A helical binder meeting a helical target has a chemical problem to solve: it must cover exposed hydrocarbon with side chains of matching shape while leaving nearby charges with water or a partner. The target here is a protein from Micromonosporaceae containing a TetR family transcriptional regulator C-terminal domain.

Target sequence: MRATALTRKGRATRERIVRAATDLIAAHGVAGTSTEDEDLNQGFLRWQALLLDGLNAMRDRGELRADADLGELSLVLLTALQGGALLSQTMRNTQPMRASMDSALAYIRSFTPVP

The starting binder is a minibinder of 83 residues: MEGFEEEVENREDFKKFLEALMDEIKEEFKKAKSFEQYLELIEFIFEAGLIIEEGLIKNISPKETAKEIRKRFEELKKKREEE

Co-folded model of the target and the binder:
Amino acid sequence: MRATALTRKGRATRERIVRAATDLIAAHGVAGTSTEDEDLNQGFLRWQALLLDGLNAMRDRGELRADADLGELSLVLLTALQGGALLSQTMRNTQPMRASMDSALAYIRSFTPVP
Amino acid sequence: MEGFEEEVENREDFKKFLEALMDEIKEEFKKAKSFEQYLELIEFIFEAGLIIEEGLIKNISPKETAKEIRKRFEELKKKREEE
């Protein structure tokens, strides 16, 4: 029985839904809790696997330079997504998310094979 | 066309909506045929995050947030079917 698991179903329902969605998309790593740690870990693993599958497919089709490090690229993408979401919540505006998105996309484009 | 975003009323509903969306994105990665098509999917993931954060700031309902995300995804899929 945990006090943080209280079912106060009317309180801040919108905020809790957006936080859960942000956690799943950003896959941020909050350590030290029990059930929430498992949920966050599963969200992280699913996002990492999704991104790695896409990057592997891109490389297999010759859409990425042969020297692209897929582990590094997936980490950069996850970091940009998670950091952008965290800072957007903290600053209460979406500029951090937009900046991180633009930077991450530009980085991936730098691995386009040279014509 | 519409998933179950019409039934999104709480945290668990939105979480399930996003999990289903992630599975759909995975299938779209398998269908992608060019660098730009892969990048469009990655960009959409960030756009979904933007829509969520804007909804927080503007107090947009979770249901409306899910509808906007679904709308953008369906537009992406429709564009790709035209090639």

All structures and outcomes come from computational prediction and may not reflect real binding. Each variant is built on and compared with the best design so far, called the template.

The first variant carries S34T, at a binder loop residue that grazes target R61 and E63. The model says the substitution leaves the interface intact, and the template stands. Threonine only brushes E63, so its extra methyl group seems to have little to do.

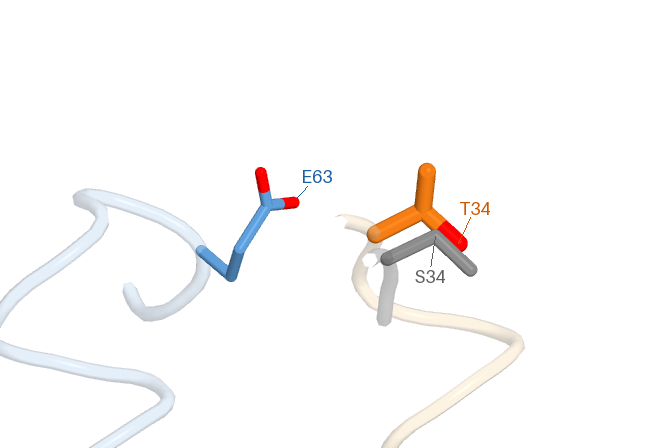
S34T beside target E63, with the old side chain gray, the new one orange and target residues blue. Here and below, any dashes link polar atoms that lie close in one sampled model; only those that persist from model to model count as bonds in the text.

E2K reverses a charge near the binder's N-terminus, where glutamate has no steady target contact. Introducing it keeps the predicted affinity, and the template is unchanged. Lysine finds no partner either. The pose shifts, with binder I45 gaining target L50 and L51 while other contacts lapse.

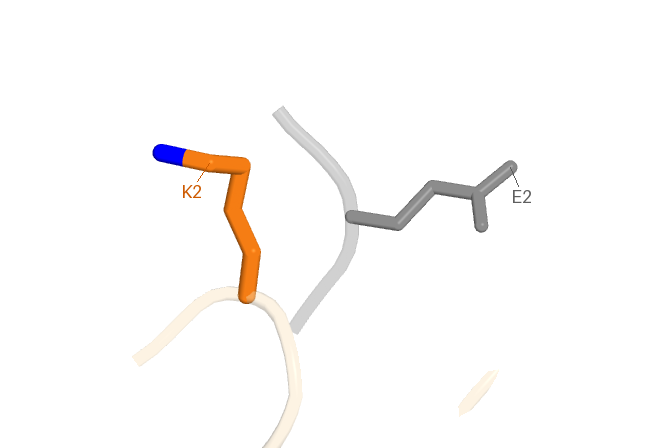
E2K, with no target residue close enough to draw.

The next variant combines E43D, A48H and S61R. Of the old residues, only E43 touches the target, at L105. The computed outcome is a wash, and none is kept. Aspartate still meets L105, arginine stays free, and histidine lies against target W47 and hydrogen-bonds to the backbone of G29. The pose shifts and sheds other contacts, which may offset these additions.

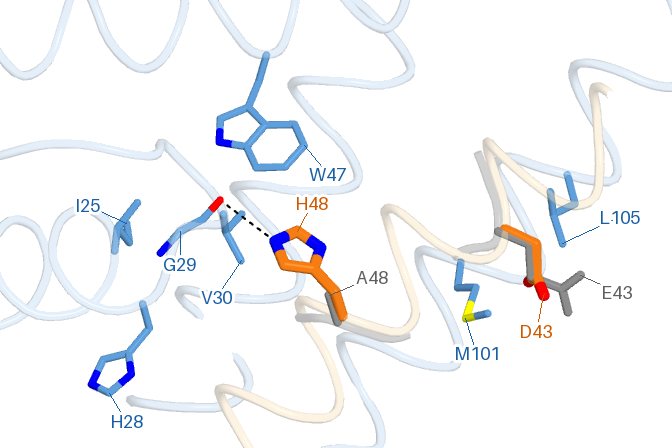
E43D and A48H near target G29, W47 and L105.

E43K replaces the same glutamate on the binder's second helix, beside target L105. With it in place, the target is predicted to be engaged better, and this variant becomes the template. Lysine retains L105, and in a shifted pose binder I45 reaches target L50. Similar changes accompanied the neutral E2K, so contacts alone do not explain the gain; lysine's longer hydrocarbon stem or opposite charge may contribute.

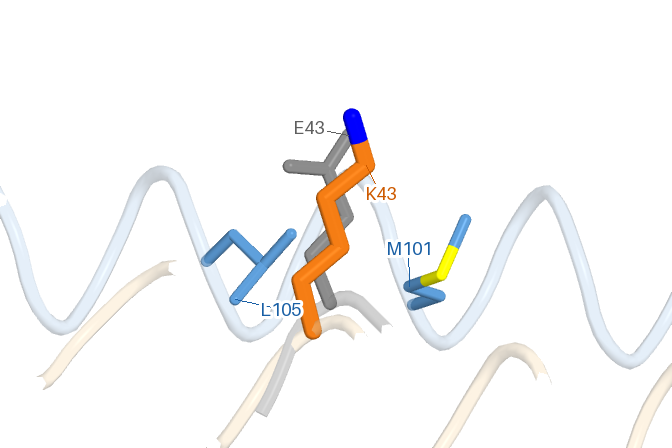
E43K with target M101 and L105.

F46R, G49P and E54P come together. Binder F46 rests against target L77, A80, L81 and M101, while G49 and E54 skim M97 and T94, respectively. The model says the trio greatly weakens the interface, and it is dropped. No reliable pose emerges. A charge in a nonpolar pocket and prolines within a helix are both plausible causes, but cannot be separated.

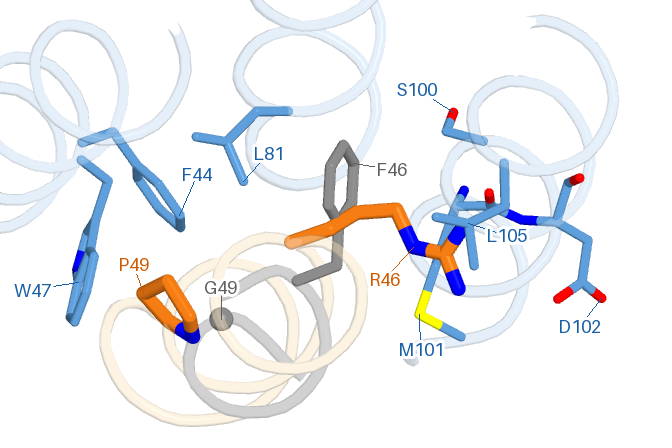
F46R and G49P, laid onto the earlier pose, near target W47, L81 and M101.

E82K changes a residue on the binder's third helix with no steady target contact. Predicted affinity holds, and the template stays. The lysine is equally uninvolved, as expected of a charge away from the interface.

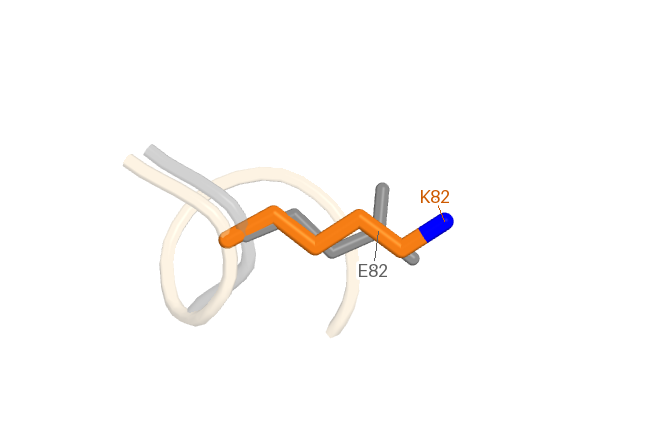
E82K, with the old binder laid onto the new pose and no target residue near enough to draw.

I45K replaces a binder isoleucine that contacts target W47, L50 and L51. The computed outcome is a loss, so isoleucine remains. Lysine holds only W47, suggesting that a flexible, charged chain covers the two leucines less well than a branched hydrocarbon.

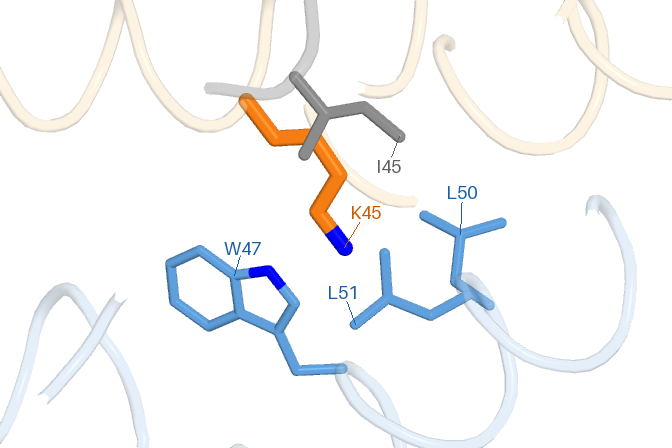
I45K against target W47, L50 and L51.

R11L removes a binder arginine that, in this template, forms a salt bridge with target E36. The modelled variant engages the target as well as the template does, and is not adopted. Leucine makes no steady contact. The ion pair is probably worth little, as is common where water competes for both charges.

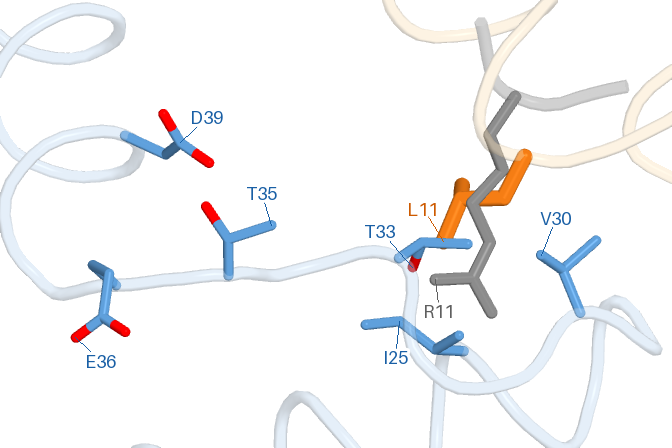
R11L near target T35, E36 and D39.

I25K alters the binder's first helix, where isoleucine lies on target W47 and L50. The model says it weakens the interface severely, and it is discarded. Lysine makes no steady contact, and binder L39 and I42 both lose target I108. This isoleucine may therefore help seat the second helix as well as cover its own patch.

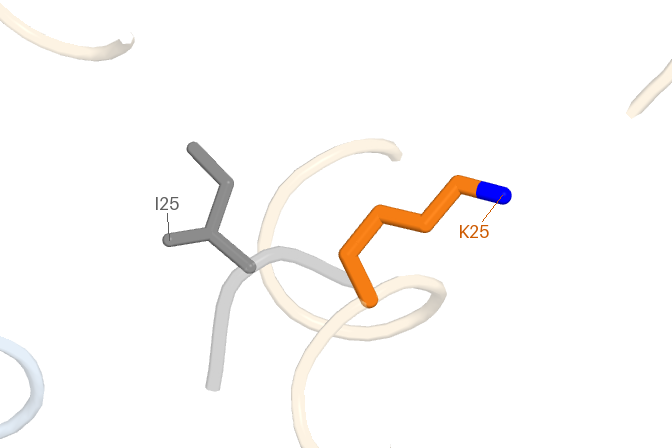
I25K, with the old binder laid onto the new pose and no target residue within drawing range.

Another variant joins L39F, E47H and L50F. Binder L39 contacts target L105, I108 and R109; E47 grazes M101; and binder L50 sits among T94, M97, R98 and M101. Introducing them lowers predicted affinity sharply, and none is retained. F39 keeps its partners and H47 meets M101, but F50 loses both methionines, and binder F35 leaves target I108. Rigid rings may fit poorly where leucines did, though no single substitution can be blamed.

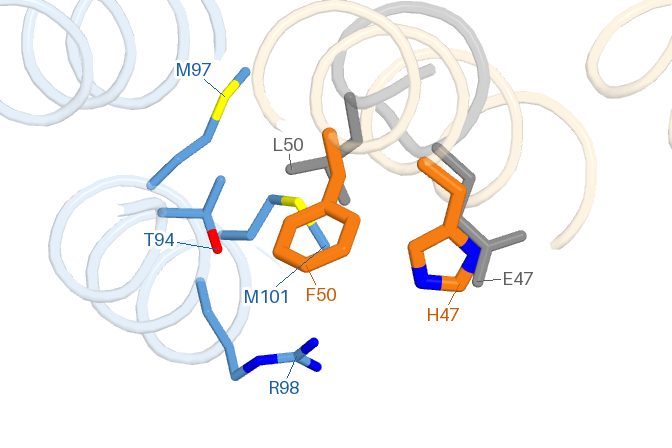
L50F and E47H with target T94, M97, R98 and M101.

E7Y, L56E and I60L change three binder residues that lack steady target contacts in the template. The computed outcome is a gain, and all three enter the template. Y7 and L60 still make none, while E56 just reaches target V18 and R92. Attraction to that arginine is possible, but such faint contacts neither explain the result nor assign the credit.

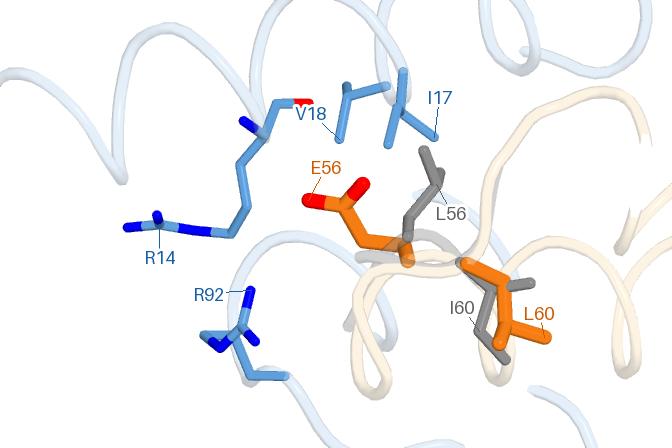
L56E and I60L, with the old binder laid onto the new pose, near target R14, V18 and R92.

E2K returns on this template, where binder E2 again has no steady partner. The target is predicted to be engaged just as well, and glutamate stays. Lysine remains uninvolved, so this position appears indifferent to the sign of its charge.

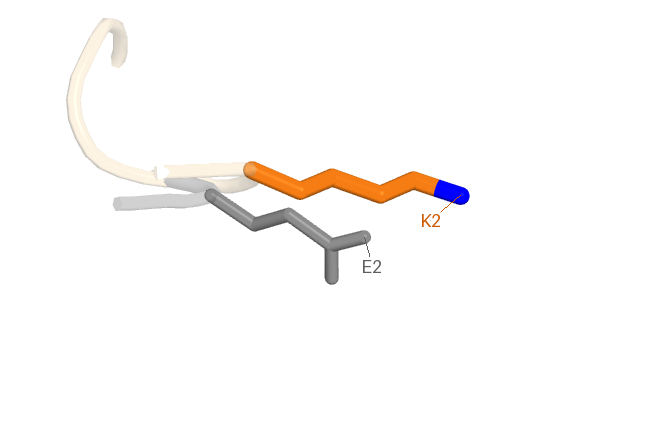
E2K, with no target residue nearby to draw.

I57L swaps isomers at a binder residue that touches target R92 and N93 and makes a backbone hydrogen bond to R92. The model says the interface holds, and the template is unchanged. Leucine keeps both neighbours, although the hydrogen bond lapses and binder L50 loses target M101. Either branching pattern seems to suit this loop.

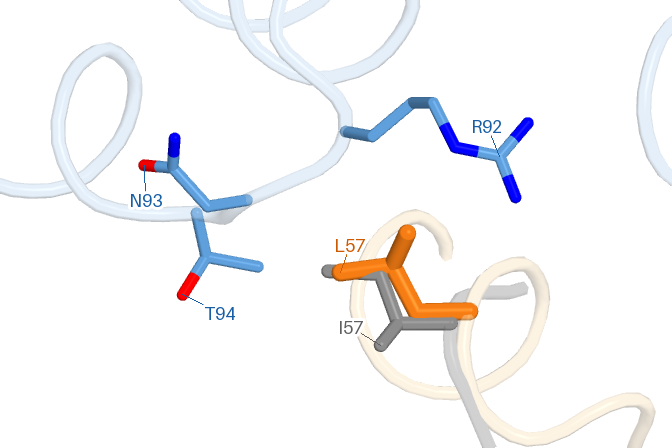
I57L beside target R92, N93 and T94.

E19Q, F35H and E56W follow as a set. Binder E19 pairs with target R46; F35 nestles among M58, E63, I108, R109 and T112; and E56 brushes V18 and R92. Predicted affinity falls steeply, and the set is rejected. Q19 touches R46 without the salt bridge, H35 loses I108, R109 and a backbone hydrogen bond to E63, and W56 meets Q89. The smaller, more polar ring at binder position 35 is a reasonable suspect, but its effect is not isolated.

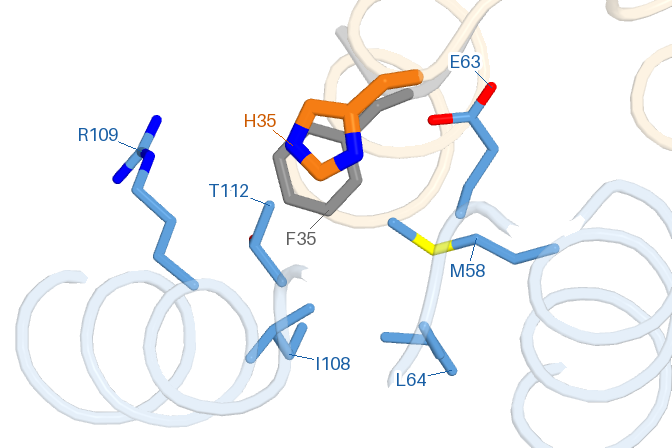
F35H among target M58, E63, I108, R109 and T112.

I42G strips the side chain from a binder residue that contacts target I108. The computed outcome is a large loss, and isoleucine stays. The model cannot place the binder with confidence. Glycine probably leaves a cavity and loosens the helix, so a short list of contacts can understate a residue's importance.

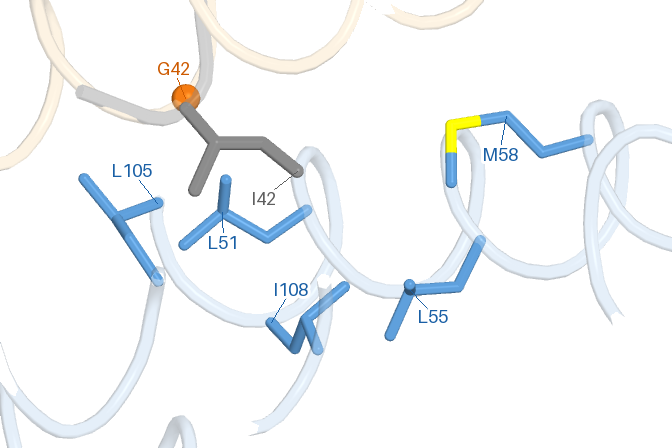
I42G near target L51, L55, M58 and I108.

Y38R, I42R and F46H all fall on the binder's second helix. Y38 lies against target A57, M58 and R61, I42 against I108, and F46 against A80, L81, M101 and A104. With these substitutions, predicted engagement is far worse, and the template stands. No dependable pose results, plausibly because polar groups are forced onto a hydrocarbon surface.

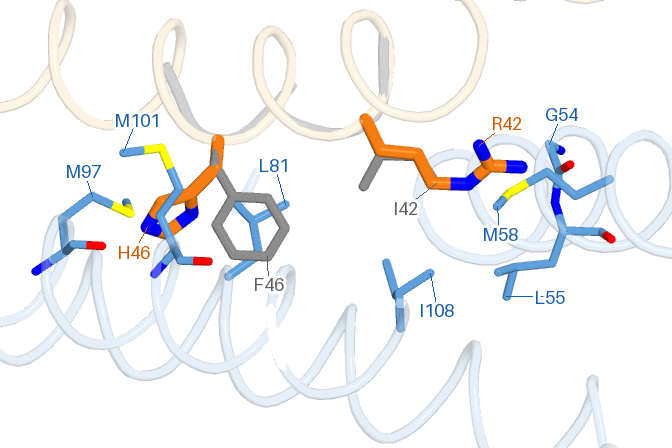
F46H and I42R, laid onto the earlier pose, near target L55, L81, M101 and I108.

Y38R now appears alone, replacing the tyrosine on target A57, M58 and R61. The model says it strengthens the interface, and it joins the template. Arginine keeps all three contacts and adds a salt bridge to target E63, which apparently helps outweigh the like charge of R61 and the loss of two polar contacts elsewhere. The preceding loss thus points toward I42R, F46H or both.

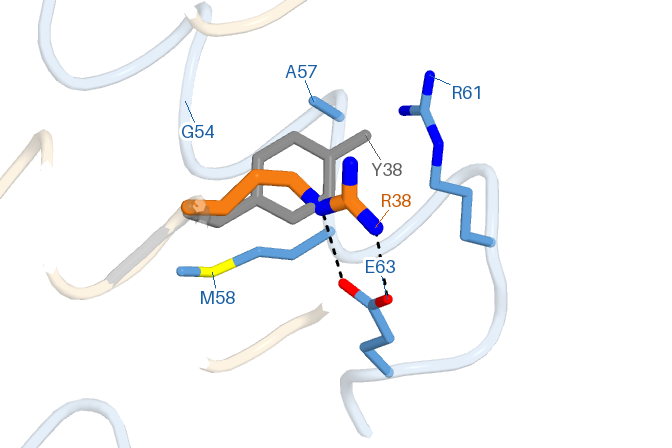
Y38R with target A57, M58, R61 and E63.

E19N shortens a binder glutamate that touches target A27, hydrogen-bonds to the G29 backbone and forms a salt bridge with R46. Introducing it keeps the predicted affinity, and glutamate is retained. Asparagine hydrogen-bonds to R46 instead, suggesting that a neutral polar group can stand in for the charge.

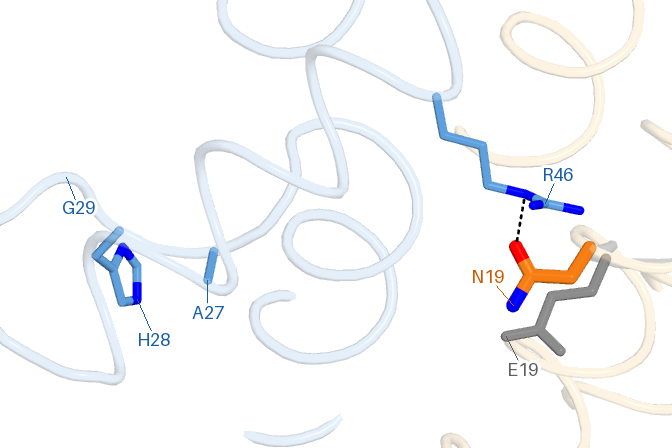
E19N near target A27, H28, G29 and R46.

The best design overall carries E7Y, Y38R, E43K, L56E and I60L. It is predicted to bind far better than the start, with a confidently modelled interface.

Final sequence: MEGFEEYVENREDFKKFLEALMDEIKEEFKKAKSFEQRLELIKFIFEAGLIIEEGEIKNLSPKETAKEIRKRFEELKKKREEE

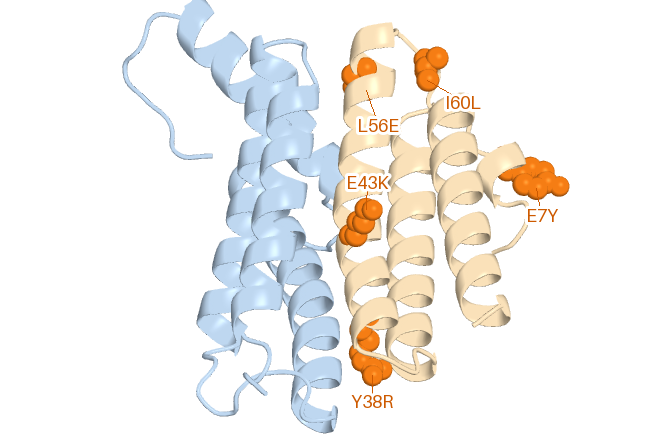
The final complex, with the target pale blue, the binder pale orange and the changed side chains as orange spheres.

For this target, the predictions favor a nonpolar centre with charges at its edges. Binder I25 and I45 should remain hydrophobic to cover the target's W47, L50 and L51 patch, and binder position 42 needs a side chain such as isoleucine against target I108. Binder F35, L39, F46 and L50 extend the packing and are best preserved, although they were changed only in combinations.

Around that centre, the model prefers arginine at binder position 38, within reach of target E63, and lysine at 43, along target M101 and L105. The Y7, E56 and L60 set is favored as a group. Binder positions 2, 11, 19, 34, 57 and 82 tolerate the single substitutions tried. The changes to avoid are charges on the central nonpolar surface, glycine at binder position 42 and, less certainly, prolines in the contact helix or aromatic rings in place of its leucines.